The target was N-alpha-acetyltransferase 40 from Methanomicrobia, or possibly one domain of it: MKKIERCQLKDFNEGDIAFIVTITKENMAPLIKEAWGLDWDKSFEERYVKDLRSSGVVKKIYKGDKLVGYCWFSEHDKDNEVFINSIQLGKDYQGKGTGVQVLKLIEHIALNRNMKYLSLAVQETNLNAIGVYQRFGFCEVSRGNGSILMRKLIVRS

The starting design was a 69-residue minibinder: MISAKNIRIVEYEKDGKRYIRVIFLDLLQRLNPLQRYFLIKLLRRFLRKRGYKVDEDTEVEIEFRGRRR

Predicted complex (target, then binder):
Amino acid sequence: MKKIERCQLKDFNEGDIAFIVTITKENMAPLIKEAWGLDWDKSFEERYVKDLRSSGVVKKIYKGDKLVGYCWFSEHDKDNEVFINSIQLGKDYQGKGTGVQVLKLIEHIALNRNMKYLSLAVQETNLNAIGVYQRFGFCEVSRGNGSILMRKLIVRS
Amino acid sequence: MISAKNIRIVEYEKDGKRYIRVIFLDLLQRLNPLQRYFLIKLLRRFLRKRGYKVDEDTEVEIEFRGRRR
């Protein structure tokens, strides 16, 4: 009998592109429409996939044998940080601590790379995500253009 | 939505392609890829309304210049 399934990060491959596009659209298209009045379109998807293939680290997120999401982050040496480009979880796994487990895994990776900070950008209107980040230890650095730049100092415990 | 208060707009050409760089002064900001894409779409509309020529051969760029620490 399982007590609690912990998240594991697994390497991304080309077969995962459809999953990544689908889950990102499902989670983000309503927010984009609400915030900016813009529709989700194929040209964005093509650009997103191109960027995702060419920069940073993309990992699939598993709970046991179940694929529940993905994360995408980049190392920025000049800023001594790991920047989190995206964390996307399937709706059935949101609000259940899975996001915090993923943040802990990314923080561990950043610590092993001797980075000082975790950083991310979040929509001002995404109150649930902001709350999760604040509880994890992120603080607001600045805001503008509907976005909040948040940062956490990584502390070795 | 667009923080238009402290913006500098610079037009230039490189390799036969025209660019418009929108510089946000005194704003320390970074965007994730999704936000960058959609903000650029909004900026293309903003620039056209301000009389800039923005067509399919125009690249719009964003730059943030934070203040000194």

The site had a hydrophobic patch formed by the target's Met28, Ile32, Trp36, Leu38, Trp40 and Phe44, which received Leu34, Phe38 and Leu42 from the binder's helix. The binder loop preceding that helix reached the target's acidic Asp79 and Glu81 and its Ser142–Ser147 segment. All structures and binding effects described here are computed estimates that only experiments could confirm.

Compared with the starting design, the binder carrying L31M+F38Y showed a large loss of predicted affinity. Binder residue 31 remained peripheral. Tyr38 kept the target's Trp36 and Leu38 but lost Ile32, Trp40 and Phe44, and the binder shifted. A hydroxyl may suit this nonpolar patch poorly, although neither mutation was tested alone.

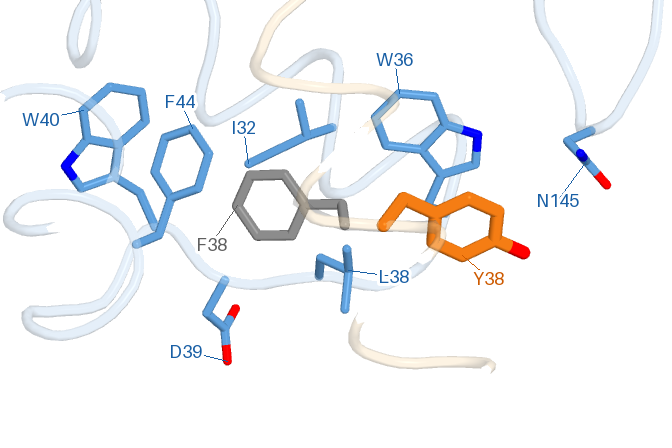
F38Y beside target Ile32, Trp36, Leu38 and Phe44, with the old side chain gray, the new one orange and target residues blue. Each close-up shows one of several predicted models, with close polar atoms joined by dashes; the discussion ignores those that don't recur across predictions.

For M1G+F38V, the predicted verdict was beneficial, and this variant became the working design. Gly1 gave up methionine's packing against the target's Trp36, while Val38 kept all of phenylalanine's partners except Trp40. A compact aliphatic group thus appeared sufficient at position 38, though the gain could have come from either mutation.

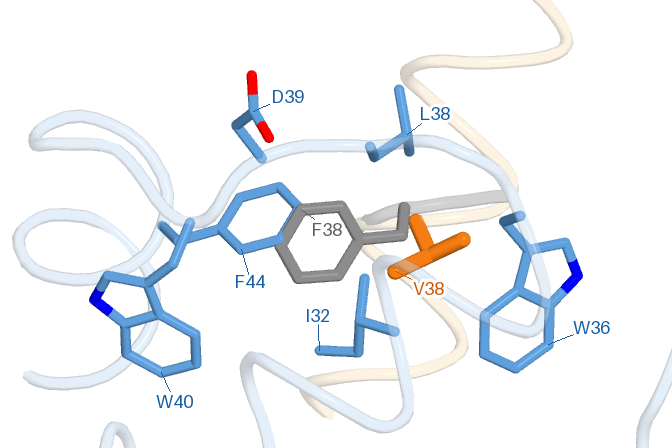
F38V among target Ile32, Trp36, Leu38, Trp40 and Phe44.

Given S3V+F24S+R30W+F64H, binding was expected to be greatly diminished. The binder's Arg30 had formed salt bridges with the target's Asp79 and Glu81, whereas tryptophan lay against Ala121, Arg143, Leu149 and their neighbors. The other mutated positions all lost touch with target Asn145. New packing apparently could not offset these combined losses.

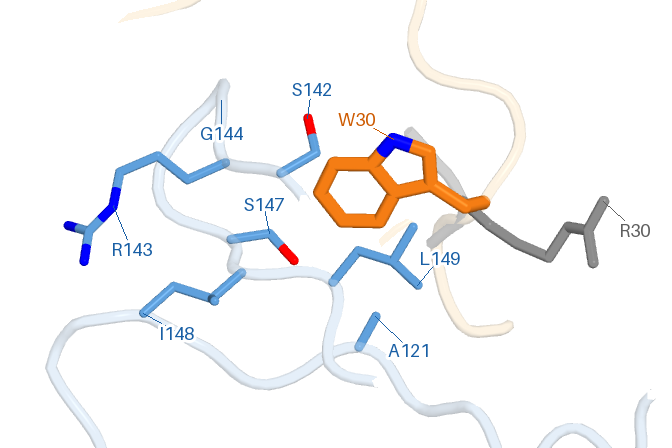
R30W with target Ala121, Ser142, Arg143, Ser147 and Leu149.

Relative to the working design, L27T+K41R+L42E+F64G brought a steep fall in predicted affinity. The binder's Arg41 preserved the salt bridge to target Asp41, but Glu42 lost leucine's packing against Trp36 and Leu38, and binder positions 27 and 64 lost marginal contacts. Placing a carboxylate beside the hydrophobic patch was one plausible cause.

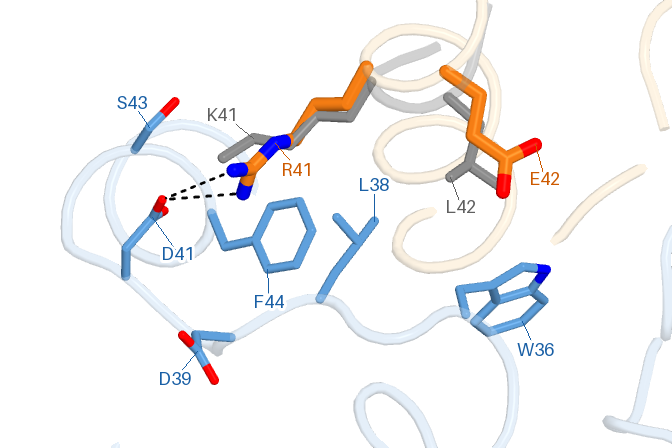
K41R+L42E near target Trp36, Leu38, Asp41 and Phe44.

R30L was assessed alone, and the computed verdict was strongly detrimental. Arginine had engaged the target's His76 and Phe83 as well as Asp79 and Glu81; leucine reached only Leu149. The binder's Ser3 and Phe24 also came away from target Asn145, suggesting that the charged anchor helped position other parts of the interface.

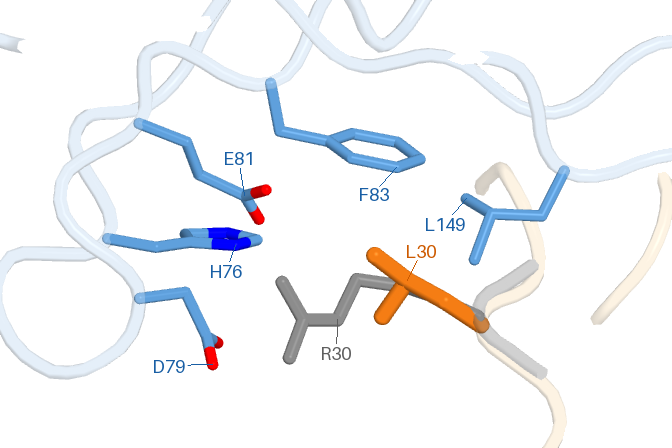
R30L with target His76, Asp79, Glu81, Phe83 and Leu149.

With S3D, modelled binding was essentially unaltered, and the mutation was not kept. Aspartate preserved serine's hydrogen bonds to the target's Asn145 and added packing there and at Gly144. These bonds involved backbone atoms, which may explain why another small polar residue served about as well.

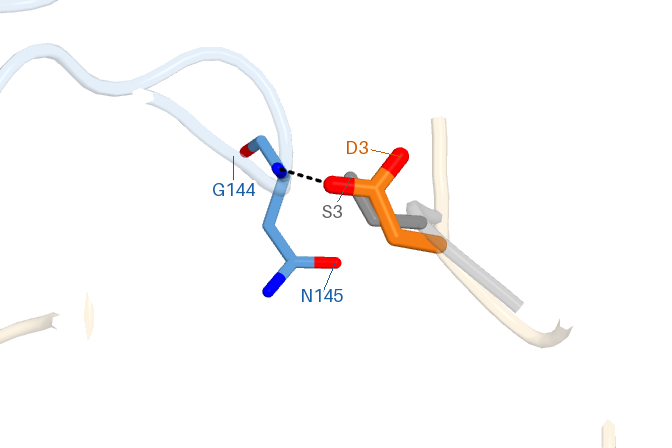
S3D beside target Gly144 and Asn145.

Against the working design, the binder carrying L27Q+L34Q+V38I+R45N showed much lower predicted affinity. Gln34 kept the target's Met28 and Tyr48 but lost Ile32 and Trp40, and Ile38 no longer reached target Leu38. Binder positions 27 and 45 had only grazed the target. A polar amide in the hydrophobic patch was a likely liability, though this round did not isolate it.

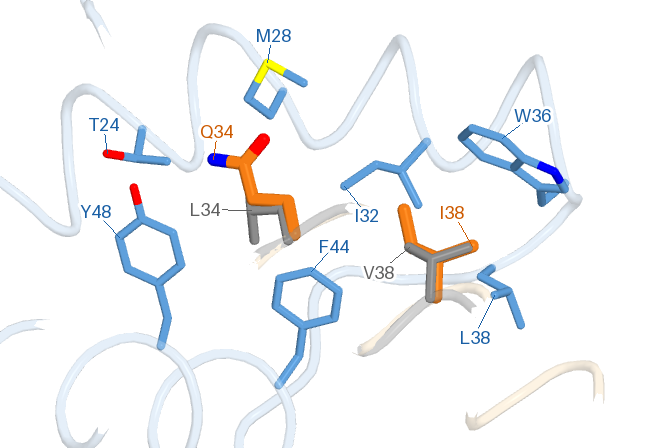
L34Q+V38I among target Met28, Ile32, Trp36, Phe44 and Tyr48.

The computed verdict on L27M was inconsequential, so leucine stayed. It had brushed the target's Arg143 and Asn145, and methionine merely brushed Asn145, consistent with a conservative exchange at the rim of the interface.

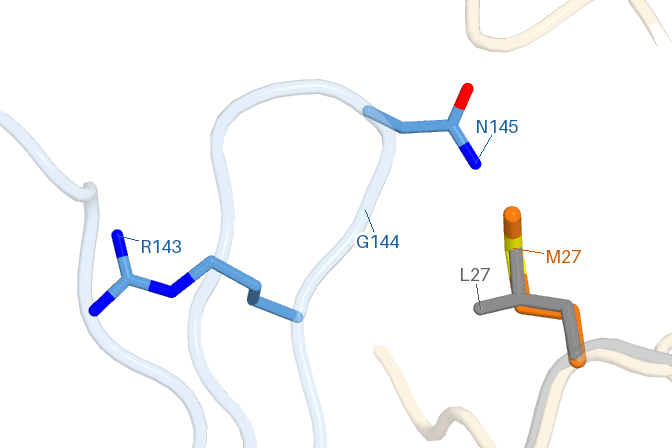
L27M near target Arg143, Gly144 and Asn145.

Given I2Y+R30L+Y37R+V38A, weaker binding was expected. Leu30 again forfeited the salt bridges to the target's Asp79 and Glu81. The binder's Arg37 paired with target Asp51 but sat near the similarly charged Arg47, while Ala38 lost target Leu38 and Tyr2 made no lasting contact. The decline was smaller than with R30L alone, but no single partner mutation could be credited.

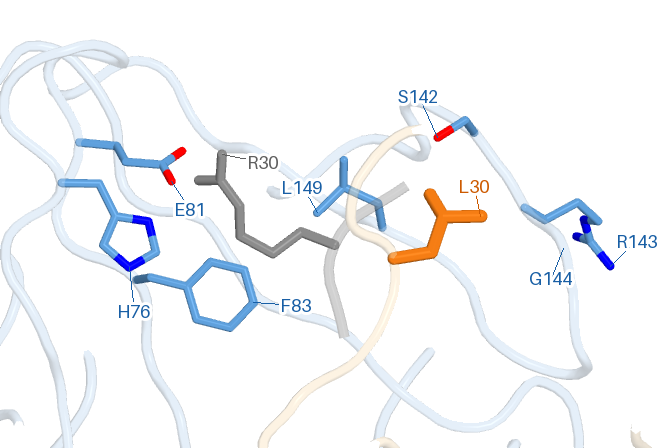
R30L with target His76, Glu81, Arg143, Gly144 and Leu149.

Compared with the working design, G1M+Q29M+L34M+R45K produced little change in predicted affinity and was not retained. The binder's Met29 exchanged glutamine's hydrogen bonds for packing against the target's Arg143, Ser147 and Leu149. Met34 stayed in the hydrophobic patch, gaining target Phe44 and losing Met28, while binder positions 1 and 45 remained marginal. These exchanges may have roughly balanced.

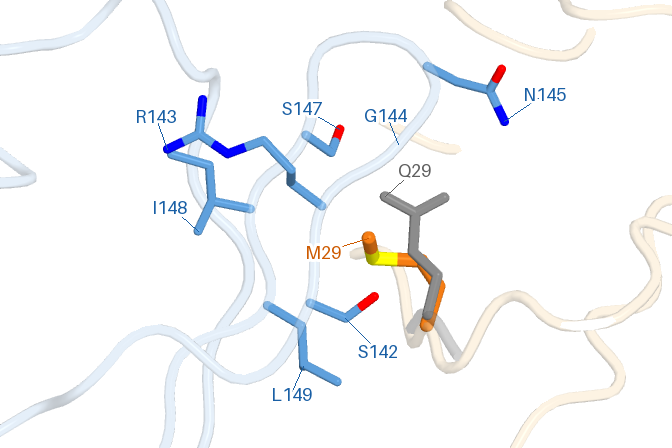
Q29M beside target Arg143, Gly144, Ser147 and Leu149.

L28Y was judged beneficial in the prediction and entered the working design. The backbone hydrogen bond to the target's Ser142 survived, while tyrosine added packing against Val141 and Leu149 and a hydrogen bond to Arg151. A ring tipped with a hydroxyl seemed well matched to this nonpolar surface with a polar residue at its edge.

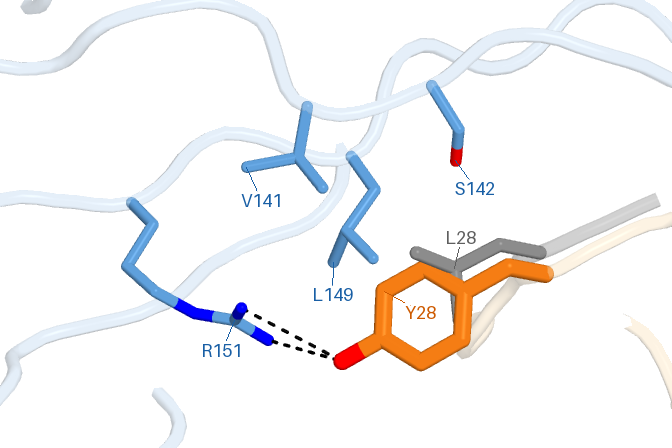
L28Y with target Val141, Ser142, Leu149 and Arg151.

With F24W+L39A, binding was expected to diminish. The binder's Trp24 rested against the target's Asn145 as phenylalanine had, but Ala39 lost leucine's contact with that residue. Binder Ser3 and Gln29 also lost hydrogen bonding there. The shortened side chain at position 39 was the likelier cause.

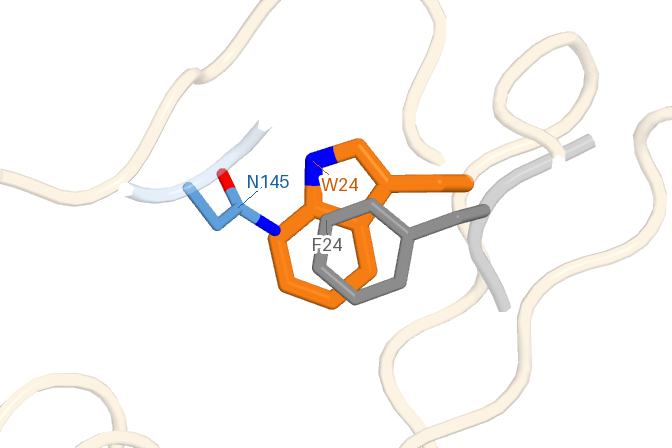
F24W beside target Asn145.

The binder carrying L27E+E59M had lower predicted affinity than the working design. Glu27 traded packing against the target's Gly144 for a hydrogen bond to Asn145, while binder Ser3 lost its own bonds to that residue. Met59 could not maintain the salt bridge to target Arg47. Either mutation might have been responsible.

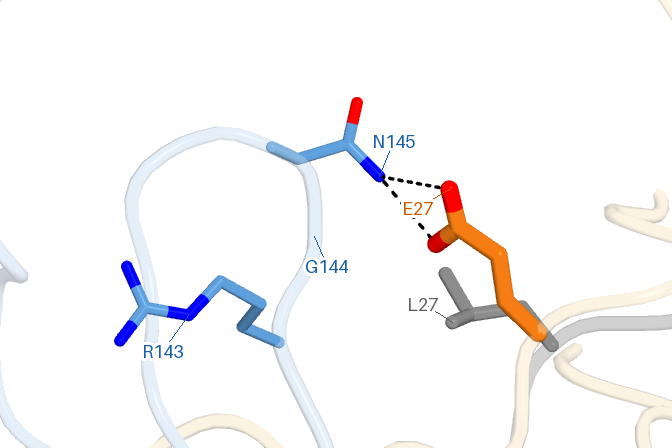
L27E near target Arg143, Gly144 and Asn145.

For S3Q+F64L, the computed verdict was severely detrimental. Gln3 kept only its backbone hydrogen bond to the target's Asn145, and Leu64 lost a faint contact there. Farther away, binder Tyr28 lost its contacts with target Val141 and Ser142. The local changes hardly explained so large an effect. Every replacement of Phe64 had accompanied a large decline, hinting at a structural role, but none was tested alone.

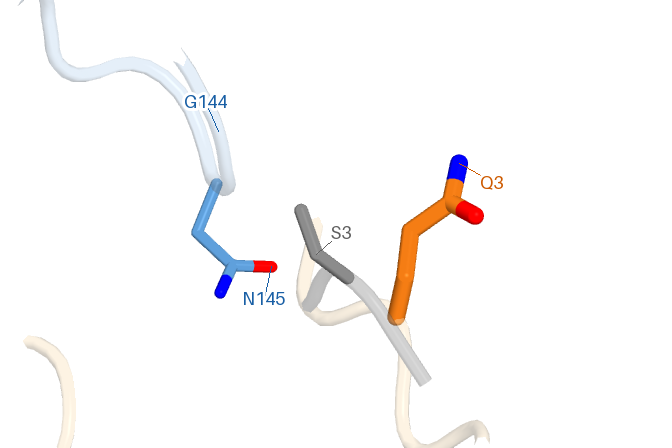
S3Q with target Gly144 and Asn145.

Given Y37F+L39A, the expectation was reduced binding. Phe37 retained packing against the target's Ser43, Phe44 and Arg47 but lacked the hydroxyl to bond with Ser43, and Ala39 again lost target Asn145. The recurrence of L39A in a poorer variant strengthened the case for leucine without proving it.

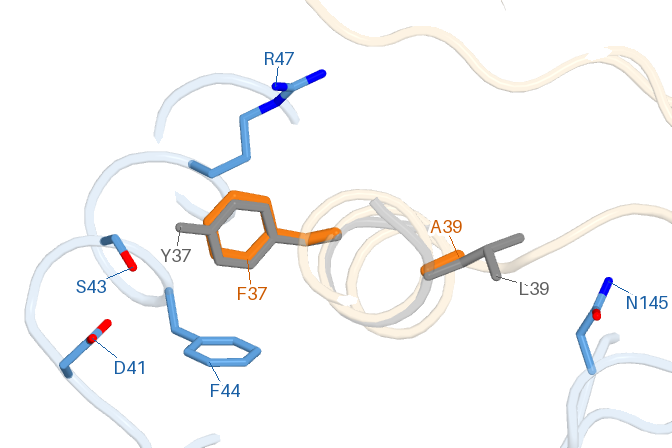
Y37F+L39A near target Ser43, Phe44, Arg47 and Asn145.

In comparison with the working design, F24W+Q29M+Q35L+Y37Q showed a gain in predicted affinity, and all four mutations were carried forward. Leu35 gave up a hydrogen bond to the target's Ser147 but extended its packing from Ala121 to Trp36, Val122 and Gln123. Met29 again lay against target Arg143, Ser147 and Leu149. Gln37 bonded to the backbone of target Phe44 in place of tyrosine's bond to Ser43, and Trp24 stayed on target Asn145. Broader nonpolar contact offered a plausible explanation, although individual contributions could not be separated.

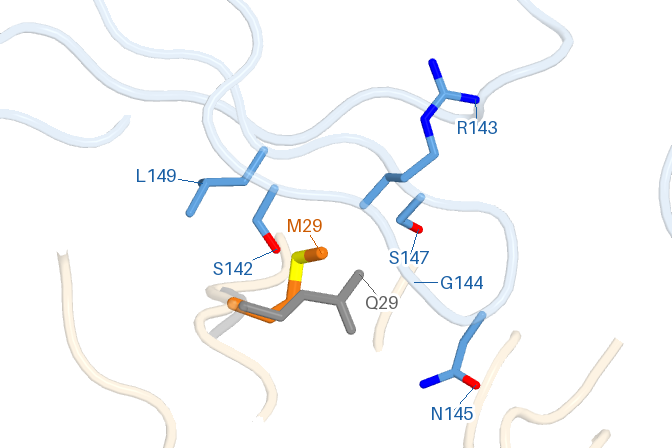
Q29M among target Arg143, Gly144, Asn145, Ser147 and Leu149.

K41Q proved inconsequential in the prediction and was not adopted. Glutamine kept contact with the target's Leu38 but lost Phe44 and the salt bridge to Asp41. Unlike the ion pairs of binder Arg30, this one seemed to contribute little, perhaps because water competed for it.

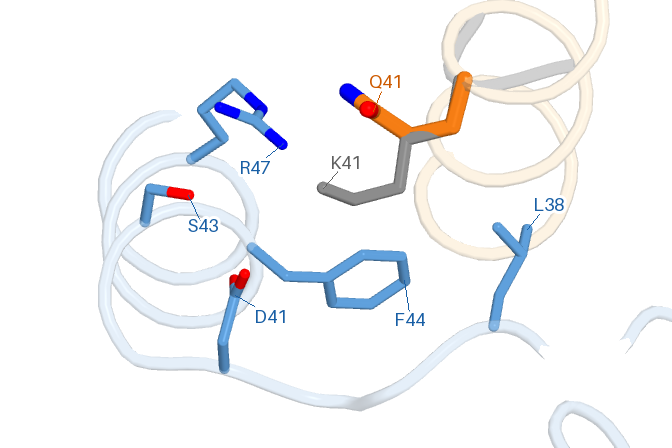
K41Q beside target Leu38, Asp41 and Phe44.

With Y28M+M29Y+L34M+R68W, modelled binding was diminished. The binder's Tyr29 gained hydrogen bonds along the target's Ser147–Leu149 backbone, and Met34 kept leucine's partners. However, binder Met28 lost the hydrogen bond to target Arg151, and Trp68 exchanged a salt bridge and hydrogen bond with target Asp79 for packing against Val141 and Leu149. The polar losses may have outweighed the additions.

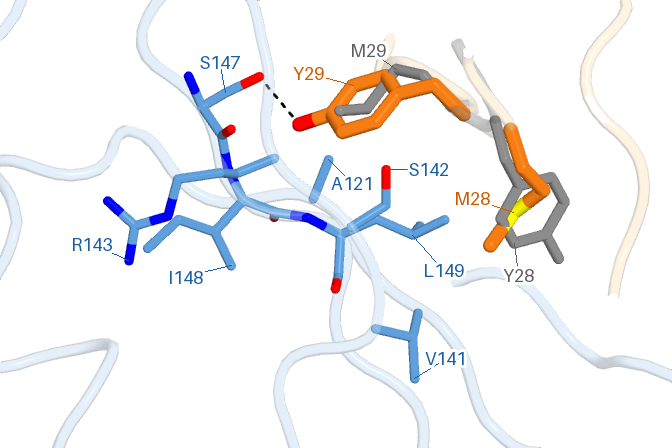
Y28M+M29Y with target Val141, Ser142, Ser147, Ile148 and Leu149.

Relative to the working design, the N32V binder showed a large drop in predicted affinity. Asparagine had lain against the target's Asn85 and hydrogen-bonded to the backbone of Ala121. Valine touched both and added Phe83, but lost the bond. Binder Ser3, Trp24 and Tyr28 also lost contacts, suggesting that Asn32 helped hold the binder in register.

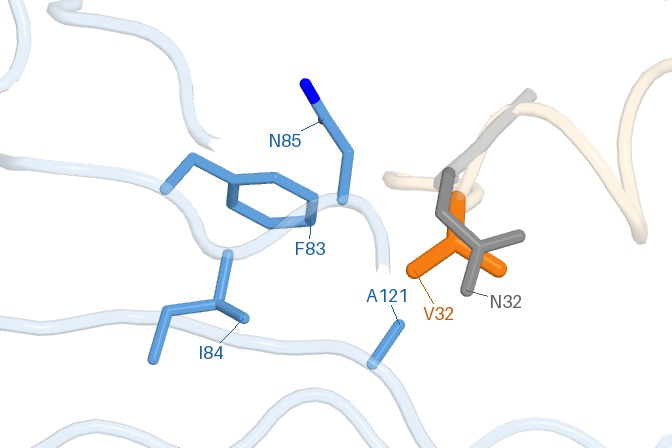
N32V among target Phe83, Asn85 and Ala121.

The best design overall came from round 16, combined M1G+F24W+L28Y+Q29M+Q35L+Y37Q+F38V, and was predicted to bind far better than the start, with a confidently modelled interface: GISAKNIRIVEYEKDGKRYIRVIWLDLYMRLNPLLRQVLIKLLRRFLRKRGYKVDEDTEVEIEFRGRRR

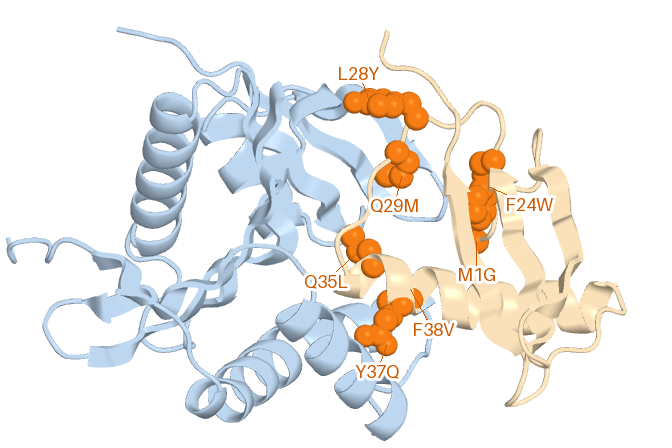
The whole final complex, with the target pale blue, the binder pale orange and side chains that differ from the start as orange spheres.

The predictions favored a binder that joined specific polar anchors to a hydrophobic helix face. The clearest evidence came from single mutations in the binder's loop: Arg30 supplied a positive charge for the target's Asp79 and Glu81, Asn32 a hydrogen bond to the backbone of target Ala121, and Tyr28 a ring and hydroxyl for target Leu149 and Arg151. Grouped mutations gave less direct support to aliphatic residues at binder positions 34, 35, 38 and 42 around the hydrophobic patch, and to Leu39 against target Asn145. Binder positions 3, 27 and 41 tolerated aspartate, methionine and glutamine, respectively.

The predictions disfavored hydrophobic replacements for the binder's Arg30 or Asn32, even where they added packing. More tentatively, they argued against polar groups at binder positions 34, 38 and 42, against shortening Leu39, and against replacing Phe64.